Researcher: The target is a HicB family antitoxin from a type II toxin-antitoxin system of Parasutterella, possibly a single domain of it. The site spans strands bearing hydrophobic side chains, nearby loops and an acidic helix.

Target sequence: MRLSYPCEVSRDPESGQVILECKNPSAFAFGDSLEAAEMDMHSLLLDCVADYVDEGKIFPTTVKRPKKNEVSVELTASETVKVLFLNSMIETRTKPIQIARRLGVAKQEVTRILNPRQKTKIDTLERAIEATGKKLIYSVV

Starting nanobody: QLQLVESGGGLVQAGGSMRLSCAASRNIDNDMVGWHRQAPGKQRELVAKIFRSMTTYADSVKGRFTISRDNTKNTVYLQMNSLKVEDTAVYYCAAYVREDKRLYWGQGTQVTVSS

Co-folded model of the target and the binder:
């Protein structure tokens, strides 16, 4: 299931800007329409992932249903798996150099894998998760 | 109530540079602060915003504009390089205050880029 984040929706009466607020992670976005604000929030959530990793913090993965005044902002499938990998590194205290060693790749390739904005093949993400000592499990319901 | 004052606008030739400042009446370290612009006959659009260390830019200004802040001065800056005639607009500073769940706006500063 893709990770998604409930965001409170409001509108600035002066400018008509749509405002989205996510409480966990703490983030704010706005745009000229709900769609524009959602795109802005999606981009900001990826920045939040990078900040959490830099601070050694687990990024939120608990999905809550949106309330009446909320919309959900969803990560892509590949972004979802990358967040799970990054959290797995933090949970298992696995360092980037250990990932490089266990995958047999250069340090700059690990830097790309660690970047939430970089697209990473599913096979690479699976190997990366396995390098932390965890398994990626697949199901179709 | 949060007050925002923009400064630094004026007339500049195309290809030139200009820096806008937004001074806040209180500490804004934990508020989202952004620059918007409104050209004549157009809707106000986001140019750039900053929240803590995170920055976002409109596609039309990426690589030319830089948003930054000095928390010791409660001030947010917009450095505008390689200016184009289409950058001509009134530029507004805005801050989102979570406790009030609203944006606060400055009065605006005119930027005019001549060919």
């Amino acid at each position: 299931m893709r990770l998604s984040y409930p965001c409170e929706v409001s509108r600035d009466p002066e400018s008509g800007q749509v405002i989205l607020e996510c409480k966990n992670p703490s983030a704010f976005a706005f745009g000229d329409s709900l769609e524009a604000a959602e795109m802005d929030m999606h981009s900001l959530l990826l920045d939040c992932v990078a900040d959490y990793v830099d601070e050694g913090k687990i990024f939120p993965t608990t999905v809550k249903r949106p309330k009446k005044n909320e919309v959900s902002v969803e990560l892509t499938a590949s972004e979802t798996v990358k967040v799970l990998f990054l959290n797995s590194m933090i949970e298992t205290r696995t360092k980037p150099i250990q990932i490089a060693r266990r995958l047999g790749v250069a340090k700059q390739e690990v830097t790309r894998i660690l970047n939430p904005r970089q697209k990473t093949k599913i096979d690479t993400l699976e190997r990366a998760i396995e390098a932390t000592g965890k398994k990626l499990i697949y199901s179709v319901v | 109530q949060l007050q925002l004052v923009e400064s630094g606008g004026g007339l500049v030739q195309a290809g030139g540079s200009m820096r806008l400042s937004c001074a806040a009446s209180r500490n804004i370290d934990n508020d989202m602060v952004g620059w918007h612009r409104q050209a004549p006959g157009k809707q106000r659009e986001l140019v750039a915003k900053i929240f803590r260390s995170m920055t976002t830019y409109a596609d039309s200004v990426k690589g030319r504009f830089t948003i930054s802040r000095d928390n010791t001065k409660n001030t947010v800056y917009l450095q505008m390089n390689s200016l184009k005639v289409e950058d001509t607009a009134v530029y507004y500073c805005a801050a989102y205050v979570r406790e009030d769940k609203r944006l606060y706006w400055g009065q605006g500063t005119q930027v005019t880029v001549s060919s």

Modeller: All structures and binding outcomes here are computed predictions, not measurements. Numbering runs sequentially along each chain, without an antibody scheme.

Researcher: Round one is L103→W in CDR3, where leucine rests against target D12, I19 and F30. Is binding enhanced?

Modeller: No, predicted binding is diminished, and no reliable pose emerges. Tryptophan may be too bulky here.

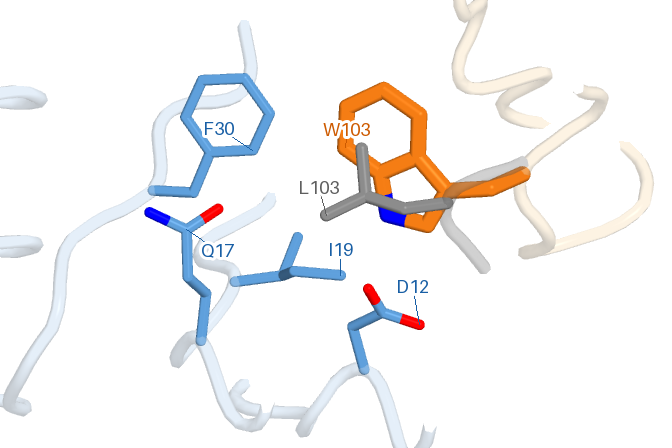
L103→W beside target D12, Q17, I19 and F30, with the old side chain gray, the new one orange and target residues blue. Each close-up shows one of several predicted models, with close polar atoms joined by dashes; the text goes by what most predictions agree on, which may be fewer bonds.

Researcher: In CDR2, F51 lies against target F28. If the binder carried F51→M, would binding get stronger?

Modeller: No, it is expected to stay about the same. Methionine only grazes target S26, suggesting the ring's packing contributes little.

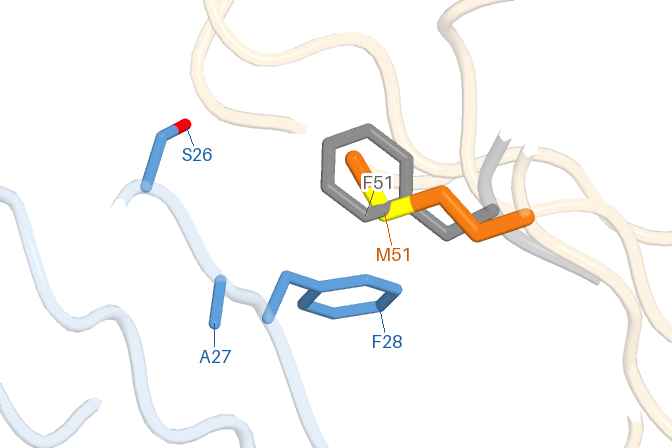
F51→M with target S26, A27 and F28.

Researcher: F51→I/T56→N replaces that ring and a CDR2 threonine that brushes target D40. Is binding preserved, improved or reduced?

Modeller: Reduced, in the prediction, with no dependable pose to explain why. Neither mutation can be blamed individually.

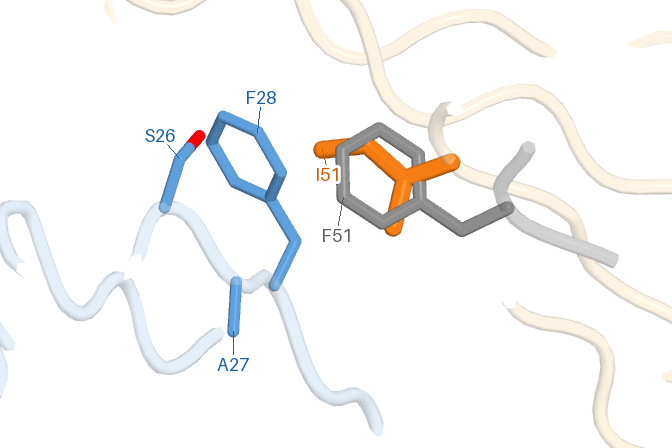
F51→I with target S26, A27 and F28.

Researcher: S53 in CDR2 just reaches target D51. Tell me if S53→T compromises binding.

Modeller: No, modelled binding is intact. Threonine makes the same glancing contact, so its extra methyl apparently adds little.

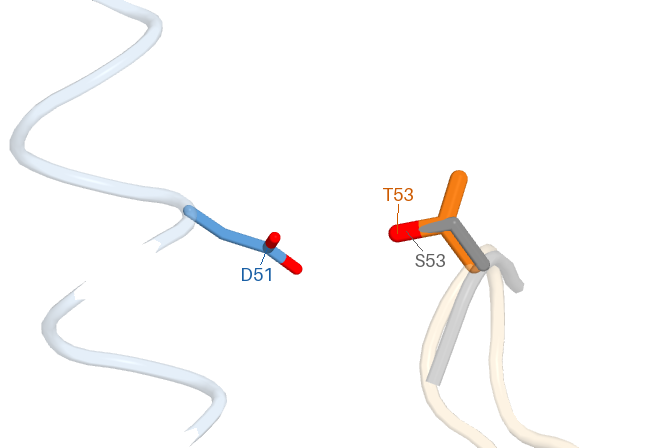
S53→T beside target D51.

Researcher: Binder F51 touches target F28, while Y96 in CDR3 contacts target I19 and F28 and hydrogen-bonds to E21. Characterise the effect of F51→R/Y96→W.

Modeller: Neutral: predicted binding is about unaltered, though the pose shifts. R51 meets target L44 and forms a salt bridge with D47, and binder R52 pairs with target D51. But W96 has no stable contact, binder M32 leaves target F28, and binder R98 loses its packing and salt bridge with target E21. Gains on the helix seem to offset losses on the strands.

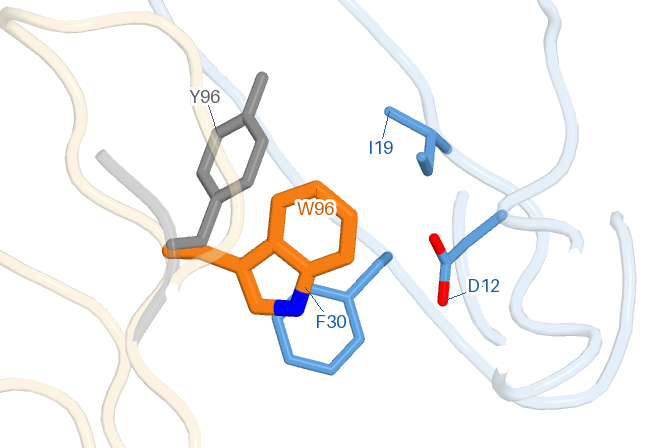
Y96→W with target D12, I19 and F30, the old binder overlaid on the new pose.

Researcher: N30 in CDR1 has no lasting contact, and binder T56 skims target D40. Is the N30→G/T56→H variant going to bind worse?

Modeller: No, about equally, by prediction. Neither new residue engages the target steadily, which may explain it, although binder L103 gains a backbone hydrogen bond to target D12. The starting design remains the current lead.

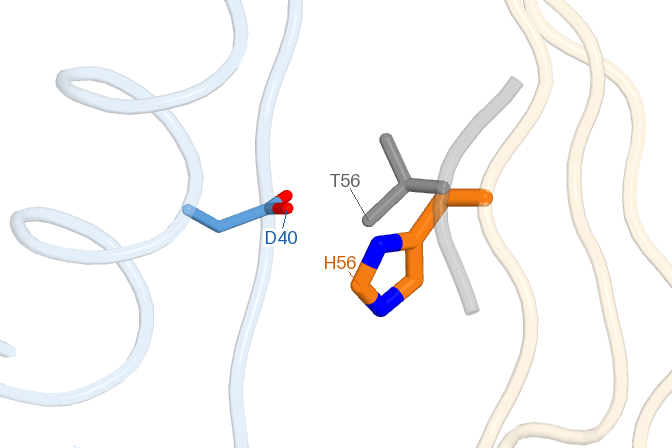
T56→H near target D40.

Researcher: K49 in CDR2 forms a salt bridge with target D40 and hydrogen-bonds to the backbone of F28. Does K49→F enhance binding?

Modeller: No, computed binding is diminished, and the pose is uncertain. The likely reason is that phenylalanine can make neither polar interaction.

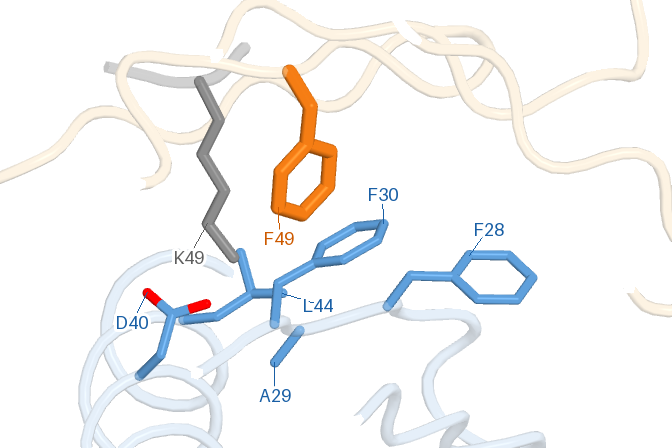
K49→F among target F28, A29, F30, D40 and L44.

Researcher: If the binder carried F51→Q, giving up the ring against target F28, would binding get stronger?

Modeller: Yes, it is predicted to strengthen. Glutamine lies against target A27 and F28 and hydrogen-bonds to the F28 backbone. Binder S53 gains a hydrogen bond to target D51, while binder Y96 loses its bond to target E21. The amide probably helps by satisfying a backbone group, which phenylalanine cannot do. This becomes the current lead.

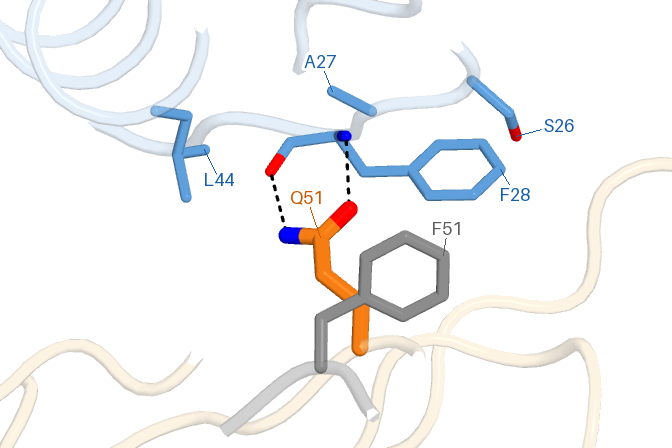
F51→Q with target S26, A27, F28 and L44.

Researcher: In this lead, M54 in CDR2 touches target D47 and C48. Binder L103 contacts target D12 and I19, with a backbone hydrogen bond to D12. Is binding preserved, improved or reduced following M54→R/L103→F?

Modeller: Improved, in the model, and both mutations carry forward. R54 forms salt bridges with target D40 and D47 and leans on L44, while F103 covers target D12, Q17, I19 and F30. A cation plausibly suits the acidic helix, and a ring smaller than tryptophan's the strands, but their contributions cannot be separated.

The pose also moves. Framework H36 meets target Q17, framework R44 pairs with target E14, and framework E45 comes near the like-charged target D32. Binder Q51 loses its backbone bond to target F28 and its contact with A27, and binder S53 loses its bond to target D51.

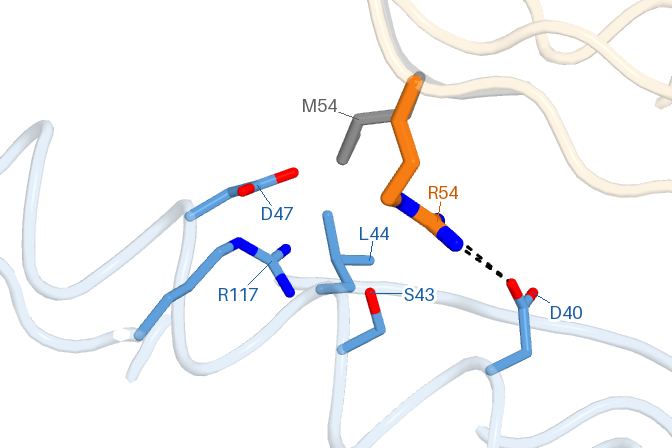
M54→R with target D40, S43, L44, D47 and R117, the old binder overlaid on the new pose.

Researcher: In CDR1, N30 still lacks a steady partner, while M32 presses against target F28 and F30. Tell me if N30→D/M32→G compromises binding.

Modeller: It doesn't; predicted binding strengthens, making this the current lead. Both new residues graze target F28, and G32 also brushes target F30. Binder Q51 regains its bond to the target F28 backbone, and binder R52 settles against target L44. Removing methionine may let CDR2 seat better, but neither mutation is tested alone.

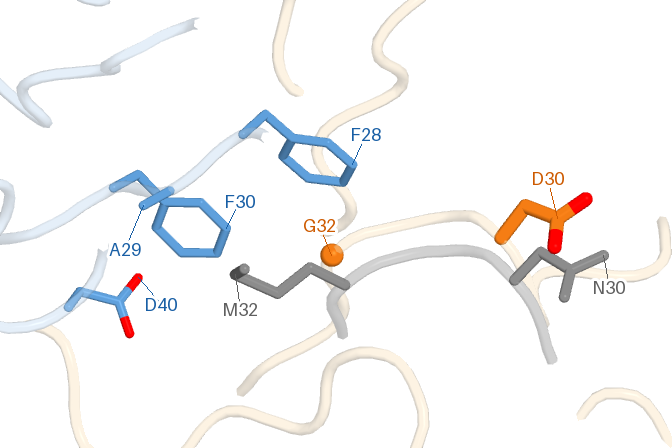
N30→D/M32→G with target F28, A29, F30 and D40.

Researcher: Binder Q51 holds target F28, and R52 in CDR2 touches target L44 and pairs with D51. Characterise the effect of Q51→R/R52→G.

Modeller: Neutral: expected binding is essentially unaltered. R51 keeps both the packing and the backbone bond at target F28. G52 loses contact, while binder R54 gains a hydrogen bond to the target D40 backbone, perhaps compensating. The current lead stays.

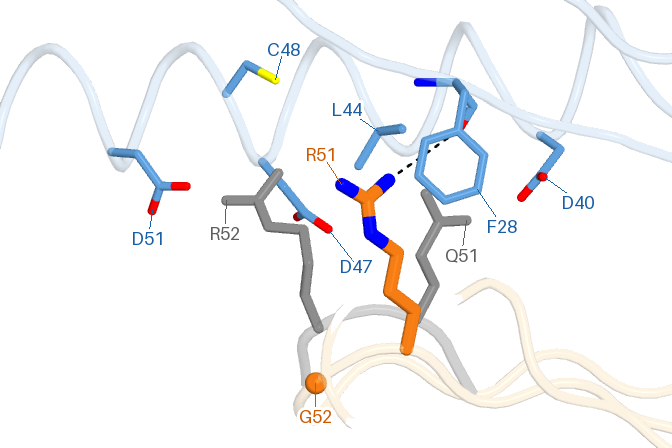
Q51→R/R52→G with target F28, D40, L44, D47, C48 and D51.

Researcher: Binder Y96 now sits on target I19, F28 and F30, and binder F103 on target D12, Q17, I19 and F30. Is Y96→R/F103→D going to bind worse?

Modeller: Yes, far worse by prediction, with no trustworthy pose. Two charges replacing rings probably suit this hydrophobic patch poorly, and the aspartate may also repel target D12.

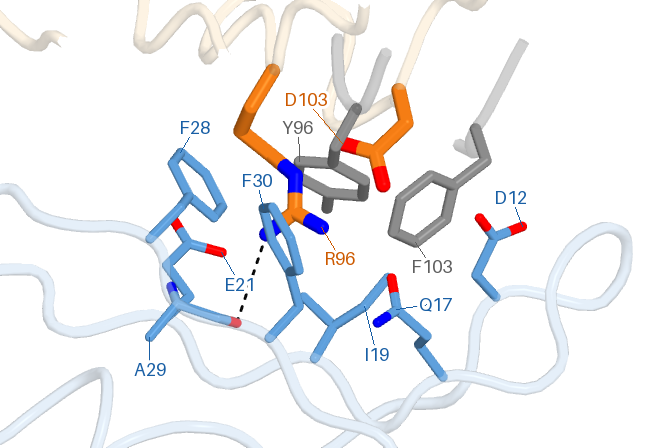
Y96→R/F103→D with target D12, Q17, I19, E21, F28, A29 and F30.

Researcher: D31 in CDR1 makes only faint contact with target F28. Is binding enhanced by D31→A?

Modeller: No, it is computed to be essentially unaltered. Alanine touches just as lightly, suggesting a peripheral position. Binder E45 no longer sits close to target D32, without evident benefit, and the mutation is not kept.

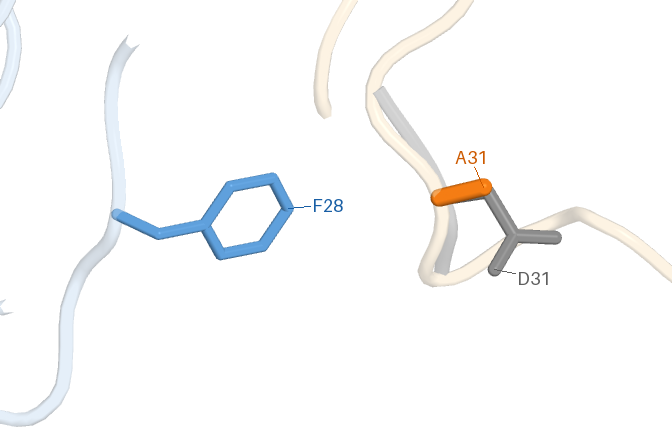
D31→A beside target F28.

Researcher: R98 in CDR3 lies along target E21, A27 and F28, forms a salt bridge with E21, and hydrogen-bonds to S26 and the backbones of C22 and A27. Binder F103 still covers the patch around target I19 and F30. Would binding get stronger with R98→W/F103→N?

Modeller: No, it is predicted to weaken greatly, and no convincing pose emerges. Tryptophan may disrupt the polar network, and asparagine offers little hydrophobic surface. Either or both could be responsible.

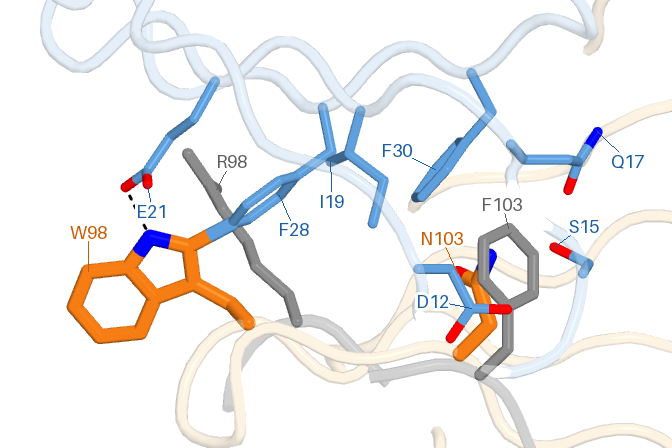
R98→W/F103→N with target D12, S15, Q17, I19, E21, F28 and F30.

Researcher: R52→G/R98→Q replaces that same CDR3 arginine and the CDR2 arginine contacting target L44 and D51. Is binding preserved, improved or reduced?

Modeller: Preserved, according to the prediction. G52 has no stable contact, but Q98 hydrogen-bonds to target E21 and S26 and rests against E21 and F28. Both salt bridges therefore seem dispensable in this setting. The current lead is unchanged.

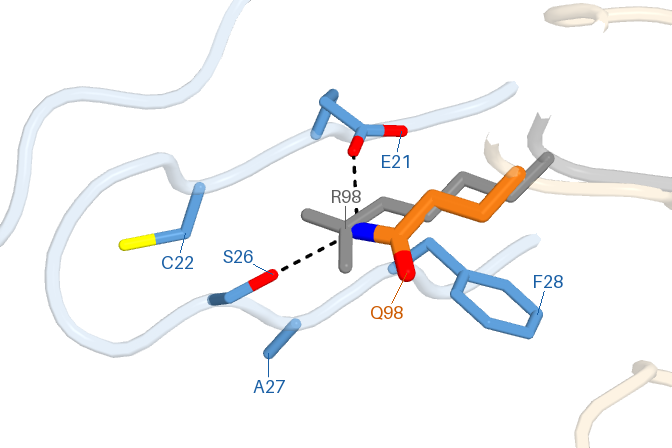
R98→Q with target E21, C22, S26, A27 and F28.

Researcher: Which design comes out best overall?

Modeller: The one carrying N30→D/M32→G/F51→Q/M54→R/L103→F. It is predicted to bind far better than the start, with a confidently modelled interface.

Its sequence: QLQLVESGGGLVQAGGSMRLSCAASRNIDDDGVGWHRQAPGKQRELVAKIQRSRTTYADSVKGRFTISRDNTKNTVYLQMNSLKVEDTAVYYCAAYVREDKRFYWGQGTQVTVSS

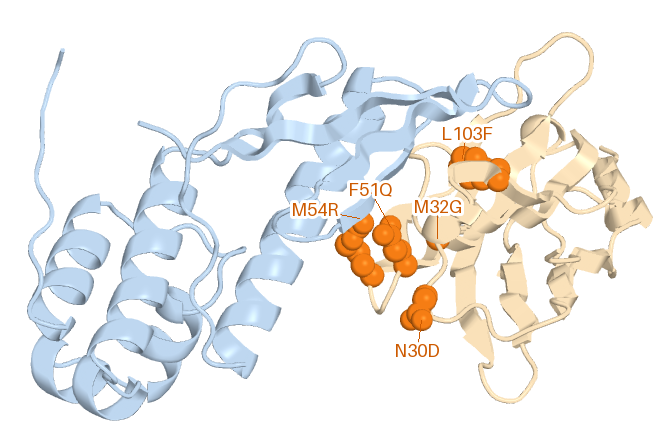
The whole final complex, with the target pale blue, the binder pale orange and side chains that differ from the start as orange spheres.

Researcher: What does this target want from a binder?

Modeller: The predictions favour aromatic cover over target I19, F28 and F30, supplied by binder Y96 and F103. Around it, they favour hydrogen-bond donors: binder K49, which finally reaches the target F30 backbone and D40; glutamine or perhaps arginine at binder 51 for the target F28 backbone; and arginine or glutamine at binder 98 for target E21 and S26. Arginine at binder 54 complements target D40 and D47, and glycine at binder 32 may make room, though each improved predicted binding only alongside another mutation. Binder positions 31, 52 and 53 look more tolerant.

The predictions argue against phenylalanine at binder 49, tryptophan at 103, and the combinations that put a small polar residue at 103 together with arginine at 96 or tryptophan at 98.